The target is a cold shock domain-containing protein from Gammaproteobacteria, possibly just one domain of it.

Target sequence: MQRGDEYQPSDNLGGGEKTGSISDMVYSKGYGFIYSPGFDDNIFFHASGVEDNLFNDLHEGMDVCFSVERGNRGLVATGVKKV

Starting nanobody, numbered sequentially rather than by an antibody scheme: QVQLVESGGGPVEAGGSLRLSCAASGRRFRPSVMAWFRQAPGKEREFLSVLRVRSGRASIADSVKGRFTMSRDPAKITVYLQMNGLKPEDTAVYYCAAGNPYPGMNVENPEDFRDWGQGTQVTVSS

This is the structural model for those sequences.
């Protein structure tokens, strides 16, 4: 039973792990962005969405894997970890 | 380190046209958006246009809609501002900017852009 979620099959939100590279880090504010080929925009992630509390170890240009969720203000990457 | 370099400014007569270019340099420069702003003497920086780099979709400020068009070179990180029907009130320094707007932020706000060019002067004579 589906509750409260809107699934968009034509979006690149399908299940499964995505890959990309870090395009920007805003360490002072605790967030960053991922470039991934299947998306029209870079994907926002917060430090809380980085595995093992390793946000400060991520740098621009690093390859990462992640999952995508739909947030109130657009796509959000979670489960972010370097590959 | 990213550098944005605007070009194509200069003097132009009212009714004329100019095409501004903004070229980006730097390894791994992959912003979500690029934008044009301008600043006339004694005024605050004014949003003109924003383009989503990957899709090429652009939005134009109402004040210049129909006269200005933003576009990109799909082969590289270069954006353009085509300005037609120029008026003396278009006289300003024109700035290119790039960034990754935080979800929910207004992409017309200069504070949402991390990287800025030096600007190129456009002077429209009557």

Every structure here is computed, and every statement about binding is inferred from those structures rather than measured.

Our first mutant pairs Arg28Asp with Arg52Leu. In the starting design, our baseline, Arg28 of CDR1 rests on the target's Gly61 and hydrogen-bonds to its Glu60 backbone, while Arg52 of CDR2 forms a salt bridge with its Asp41. The pair is predicted to diminish binding, and we set it aside. The model cannot place this mutant reliably. Losing positive charge beside acidic target residues is a plausible cause, though we cannot divide the blame.

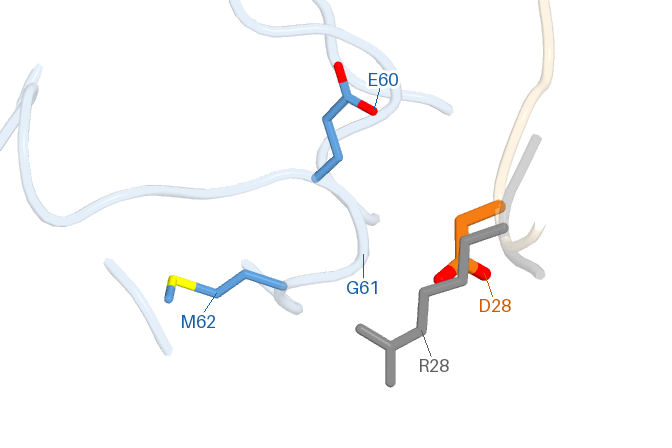
Arg28Asp near the target's Glu60, Gly61 and Met62, with the old side chain gray, the new one orange and target residues blue. Only one of the repeated predictions is pictured each time, with dashes for its possible hydrogen bonds; the discussion ignores those that don't recur across predictions.

Next comes Ser55Thr, in CDR2, where the serine only grazes the target's Asp40. The prediction is essentially unchanged, so serine stays. Threonine, with its extra methyl group, does pack against Asp40, but the binder's Pro103 loses touch with the target's Phe44, and the changes may cancel.

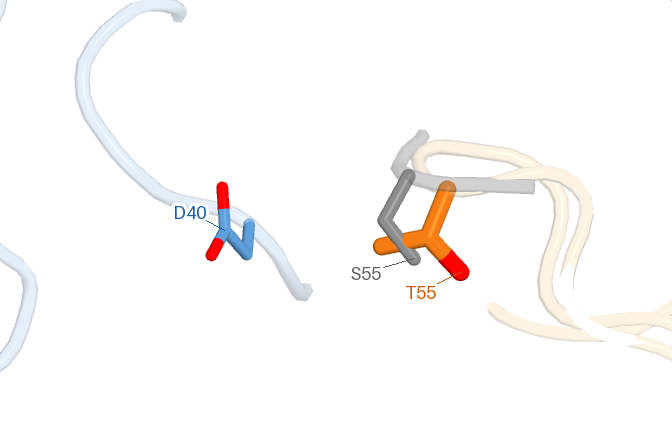
Ser55Thr beside the target's Asp40.

In CDR3, Tyr102 lies against the target's aromatic Tyr31 and Phe44, and Tyr102Phe removes its hydroxyl. The mutant ties with the baseline in silico and is not kept. The pose shifts, phenylalanine holds only Tyr31, and the binder's Pro103 loses its backbone hydrogen bond to the target's Arg73. In this setting, the ring alone seems sufficient.

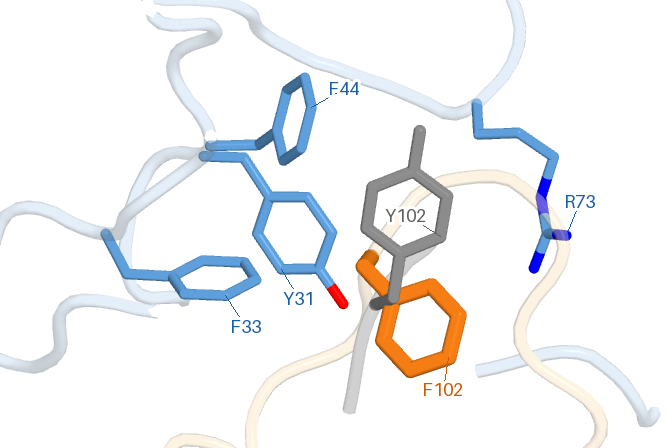
Tyr102Phe among the target's Tyr31, Phe33, Phe44 and Arg73.

Now we combine Ser32Gly with Arg52Leu. Ser32, in CDR1, hydrogen-bonds to the target's Asn42, including its backbone, and Arg52 pairs with its Asp41. The result is a predicted loss, and the baseline stands. Again no dependable pose emerges. Both unplaceable mutants share Leu52, which suggests that a purely hydrocarbon side chain is a poor partner for that aspartate.

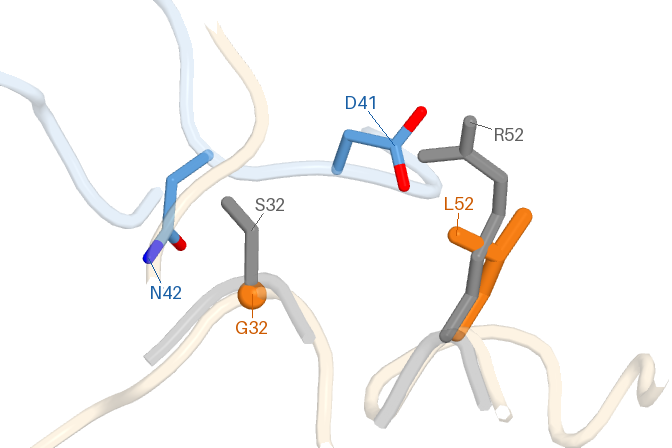
Ser32Gly and Arg52Leu by the target's Asp41 and Asn42.

Arg114Lys concerns a CDR3 arginine that forms salt bridges with the target's Asp24 and Glu60. By the score, nothing much changes, and we stay with arginine. Lysine preserves these bridges, although the binder's Asn100 loses its hydrogen bond to Asp24. Either positive side chain apparently serves here.

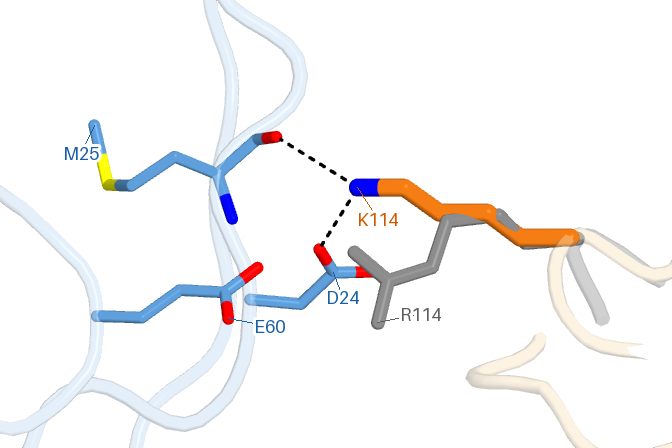
Arg114Lys with the target's Asp24, Met25 and Glu60.

Consider Arg52His together with Pro103Val. Arg52 bridges to the target's Asp41, while Pro103, in CDR3, packs on its Phe44 and Arg73 and makes a backbone hydrogen bond to the latter. This mutant comes out level in the prediction, so neither replacement is adopted. Valine retains only the packing on Arg73. Histidine hydrogen-bonds to Asp41, which leucine's side chain cannot do, so a polar partner may be enough at position 52.

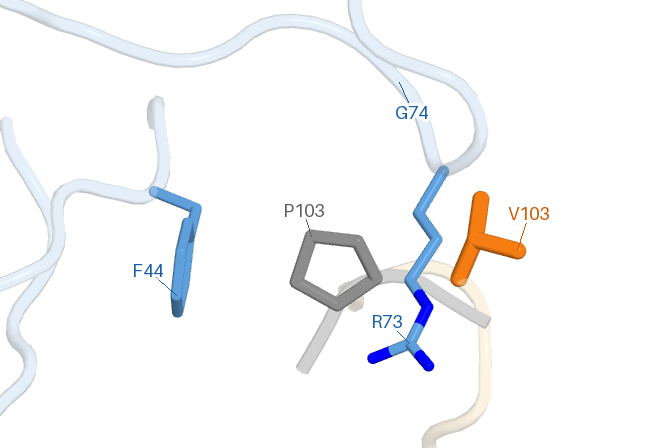
Pro103Val near the target's Phe44, Arg73 and Gly74.

Here is Ser32Gly alone, removing the serine that hydrogen-bonds to the target's Asn42. It outperforms in silico and becomes the baseline. Glycine hardly contacts Asn42, but the binder's Arg28 gains a salt bridge to the target's Asp63 and a hydrogen bond to its Gly61 backbone. Perhaps the smaller, more flexible residue lets CDR1 settle differently. This also points to Leu52 as the liability in their earlier pairing.

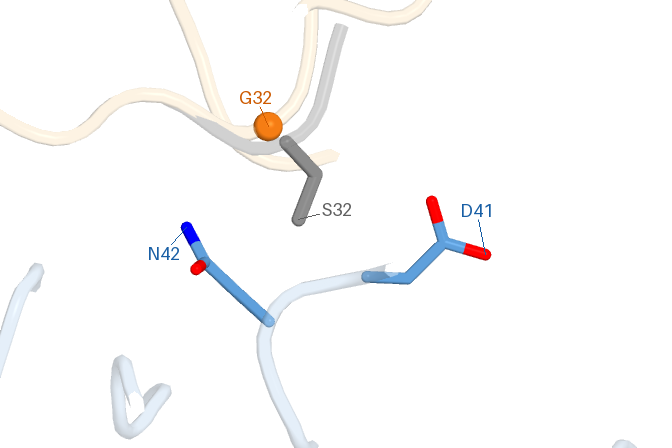
Ser32Gly beside the target's Asp41 and Asn42.

With Gly32 in place, we revisit Tyr102Phe, the tyrosine still lying against the target's Tyr31 and Phe44. This time the mutant is inferior by the score, and tyrosine remains. Phenylalanine keeps Tyr31 but trades Phe44 for Phe33. Since it also left Phe44 earlier without penalty, contacts alone do not explain the difference; the hydroxyl's value seems to depend on the surrounding design.

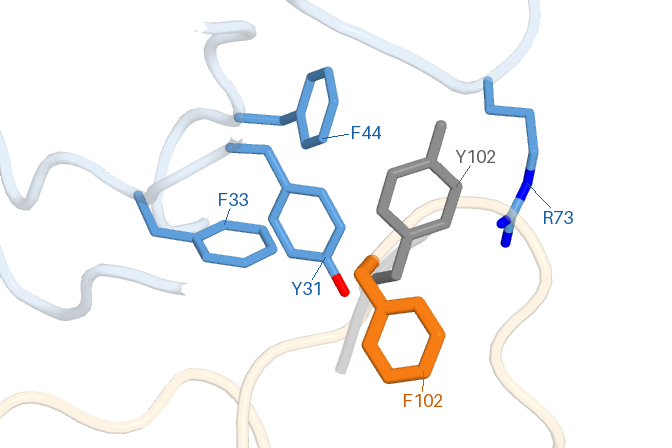
Tyr102Phe with the target's Tyr31, Phe33, Phe44 and Arg73.

Met105His and Asn109Arg change two CDR3 residues that have no lasting contact with the target. Together they are predicted to boost binding, and both enter the baseline. Neither new side chain engages the target steadily, yet the backbone of the binder's Arg30 and its Asn100 now hydrogen-bond to the target's Ser23. The effect is probably indirect, through loop shape or overall charge, and we cannot assign it to either replacement.

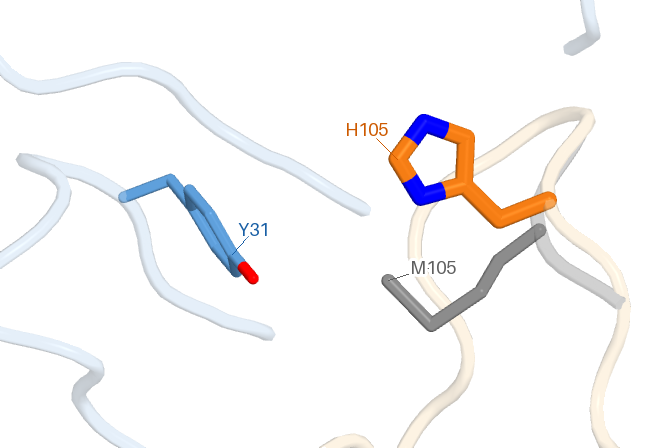
Met105His, with the target's Tyr31.

We turn to Arg30Phe with Arg114Met. Arg30, in CDR1, packs on the target's Tyr35 and hydrogen-bonds through its backbone to Ser23 and Asn42; Arg114 bridges to the target's Asp24 and Glu60. The predicted loss is large, and we keep both arginines. In a shifted pose, Phe30 retains only the Asn42 bond, and uncharged methionine merely packs on Asp24. The binder's Phe29 moves onto Tyr35, but that probably cannot make up for the missing salt bridges and Ser23 bonds.

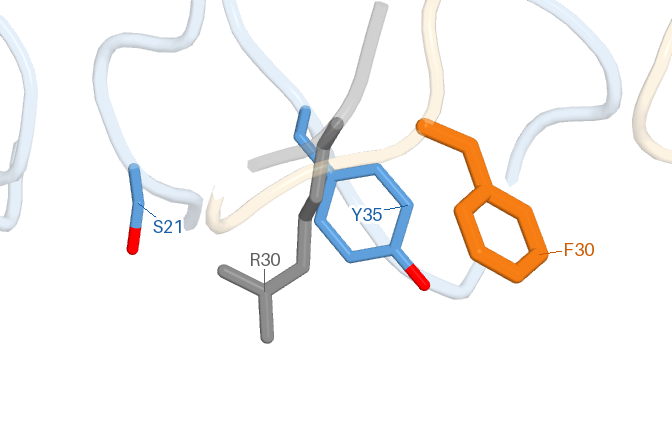
Arg30Phe near the target's Ser21 and Tyr35.

Gly104Asn adds a side chain to CDR3 where glycine just brushes the target's Arg73. It comes out behind in the prediction and is dropped. Asparagine makes no more contact than glycine did, so the interface offers no explanation. The loop may need a backbone conformation that glycine adopts more easily.

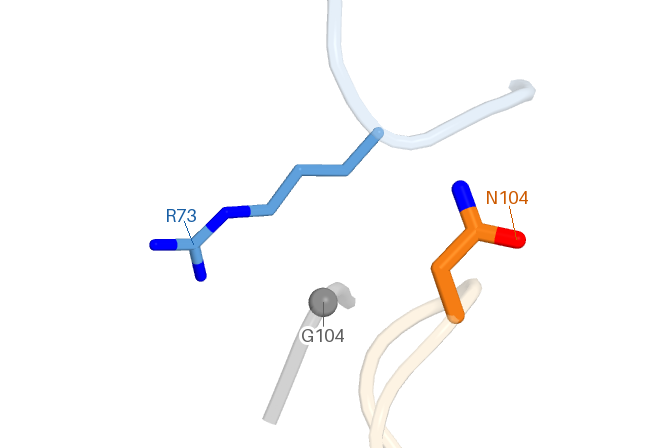
Gly104Asn by the target's Arg73.

Arg54Lys takes us back to CDR2, where Arg54 packs on the target's Tyr35 and Asp40 and hydrogen-bonds to the backbone of its Ser36, Pro37 and Phe39. Predicted binding holds steady, as does our baseline. Lysine loses the Pro37 bond but keeps the rest and adds packing on Phe39. Its amino group can evidently supply much of the same hydrogen bonding.

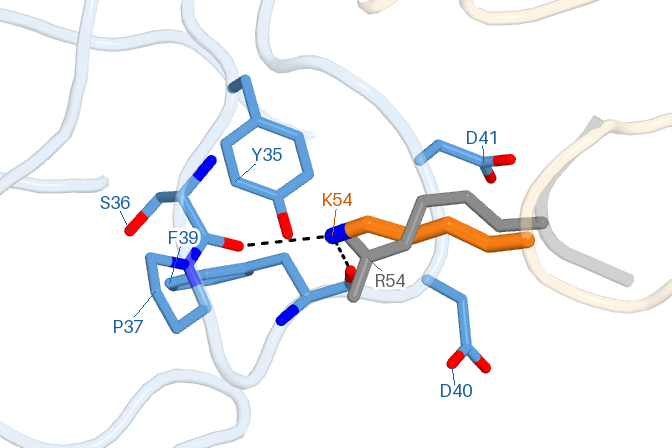
Arg54Lys along the target's Tyr35, Ser36, Pro37, Phe39, Asp40 and Asp41.

Now take Gly32Asn with Tyr102Gly. Gly32 sits at the very edge of contact with the target's Asn42, and Tyr102 covers its Tyr31 and Phe44. This mutant badly underperforms in silico and is discarded. Asn32 packs on Asn42 and hydrogen-bonds to its backbone, but Gly102 scarcely reaches the aromatic patch, and the binder's bonds to the target's Ser23 disappear. Losing the ring is the likeliest cause, although filling position 32 may contribute.

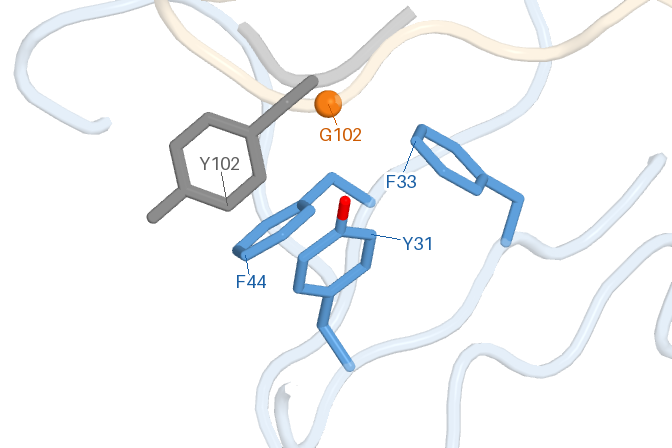
Tyr102Gly opposite the target's Tyr31, Phe33 and Phe44.

Arg30Gly and Pro103Trp shrink one residue and enlarge another. Arg30 rests on the target's Tyr35, its backbone bonded to Ser23 and Asn42, while Pro103 fits against the target's Phe44 and Arg73. The mutant is far inferior by the score, so the baseline stays. Gly30 keeps only the Asn42 bond, and tryptophan, despite its size, touches only Arg73. As with Phe30, the binder's Phe29 takes over Tyr35 and the Ser23 bonds vanish, suggesting that Arg30 helps hold this arrangement.

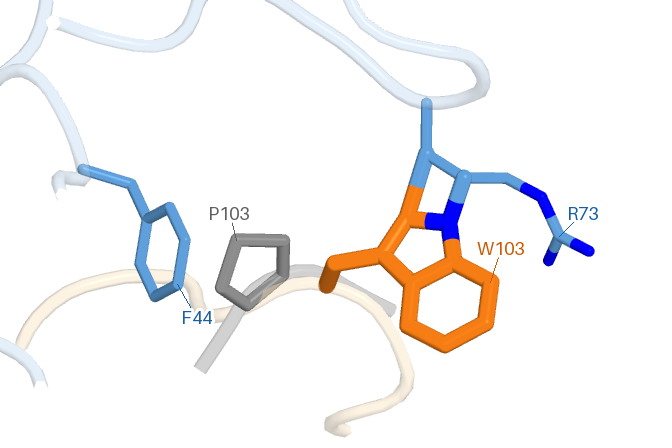
Pro103Trp with the target's Phe44 and Arg73.

Arg54Asn and Arg57Ser both fall in CDR2. Arg54 lies on the target's Tyr35 and Asp40 and bonds to its Ser36, Pro37 and Phe39 backbone, whereas Arg57 has no persistent partner. We get a predicted gain and carry both forward. Asparagine keeps the packing and the Phe39 bond, giving up Ser36 and Pro37 for a hydrogen bond to Asn42. Ser57 remains unengaged. A compact amide may suit this site, but the two replacements are not separated.

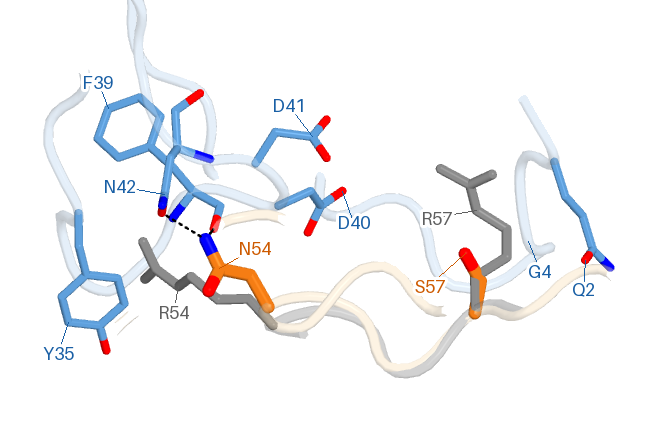
Arg54Asn and Arg57Ser, with the old binder laid onto the new pose, near target residues including Tyr35, Phe39, Asp40 and Asn42.

Asn54Arg restores the arginine, this time alongside Gly104Glu. Asn54 packs on the target's Tyr35 and Asp40 and bonds to its Phe39 backbone and Asn42; Gly104 skims its Arg73. The combination is predicted to diminish binding sharply, and we reject it. Arg54 regains the Ser36 bond but loses Asn42, while Glu104 forms a salt bridge with Arg73. That bridge may not repay the cost of removing glycine, though reversing position 54 could also matter.

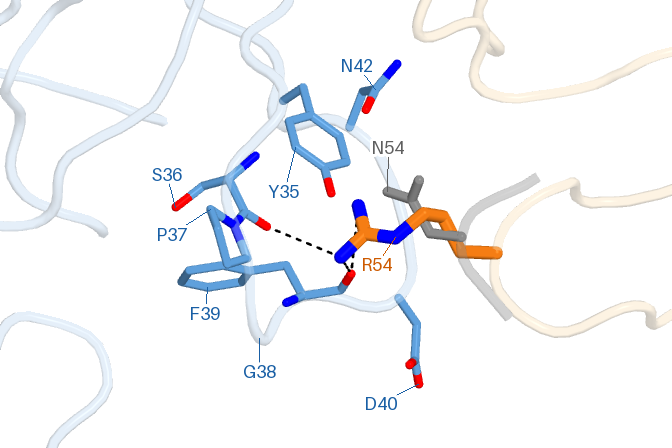
Asn54Arg beside target residues including Tyr35, Ser36, Phe39, Asp40 and Asn42.

Gly104Glu also appears with Pro101Leu, in CDR3, where Pro101 lightly touches the target's Phe33 and Gly104 its Arg73. This mutant falls behind in the prediction and is not adopted. Both new residues stay marginal, with no salt bridge this time, although the binder's Tyr102 adds packing on Phe33. The contacts do not account for the loss; replacing proline and glycine may disturb the loop's shape.

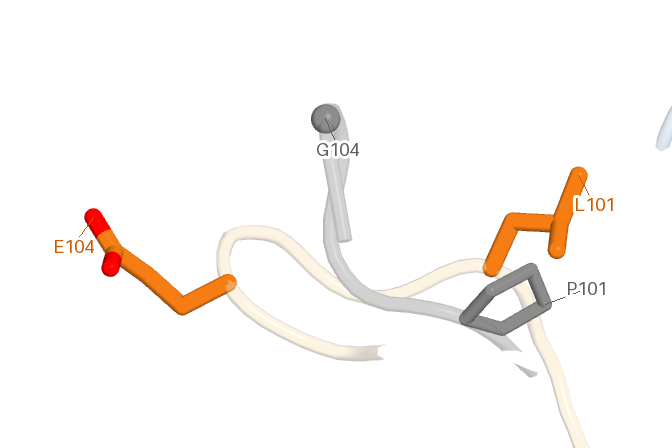
Gly104Glu and Pro101Leu, with the old binder laid onto the new pose and no target residue close enough to be drawn.

Our best design therefore carries Ser32Gly, Arg54Asn, Arg57Ser, Met105His and Asn109Arg. It comes out far ahead of the start in the prediction, with a confidently modelled interface.

Final sequence: QVQLVESGGGPVEAGGSLRLSCAASGRRFRPGVMAWFRQAPGKEREFLSVLRVNSGSASIADSVKGRFTMSRDPAKITVYLQMNGLKPEDTAVYYCAAGNPYPGHNVERPEDFRDWGQGTQVTVSS

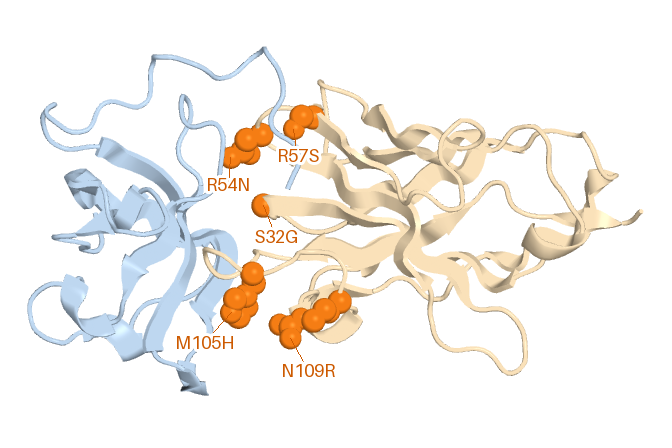
The whole final complex, with the target pale blue, the binder pale orange and side chains that differ from the start as orange spheres.

So what does this target want? The predictions favor positive side chains facing its acidic residues: the binder's Arg28 at Asp63, Arg52 at Asp41, and arginine or lysine at position 114 between Asp24 and Glu60. Histidine appears tolerable at 52. On the target's aromatic face, they favor the binder's Tyr102 against Tyr31 and Phe44, Pro103 against Phe44 and Arg73, and Asn100 on Phe33, hydrogen-bonding to Ser23 and Asn42. The target's Tyr35 is covered by the binder's Arg30 and by a hydrogen-bond donor at 54, with asparagine, accompanied by Ser57, the preferred choice.

The predictions also favor glycine at binder positions 32 and 104, and the pairing of His105 with Arg109, although these make little or no contact. They argue against leucine at 52 and against side chains at 104. With less certainty, because the replacements come in pairs, they discourage removing the charge at 28 or 114, replacing Arg30, stripping the ring from 102, or putting tryptophan at 103.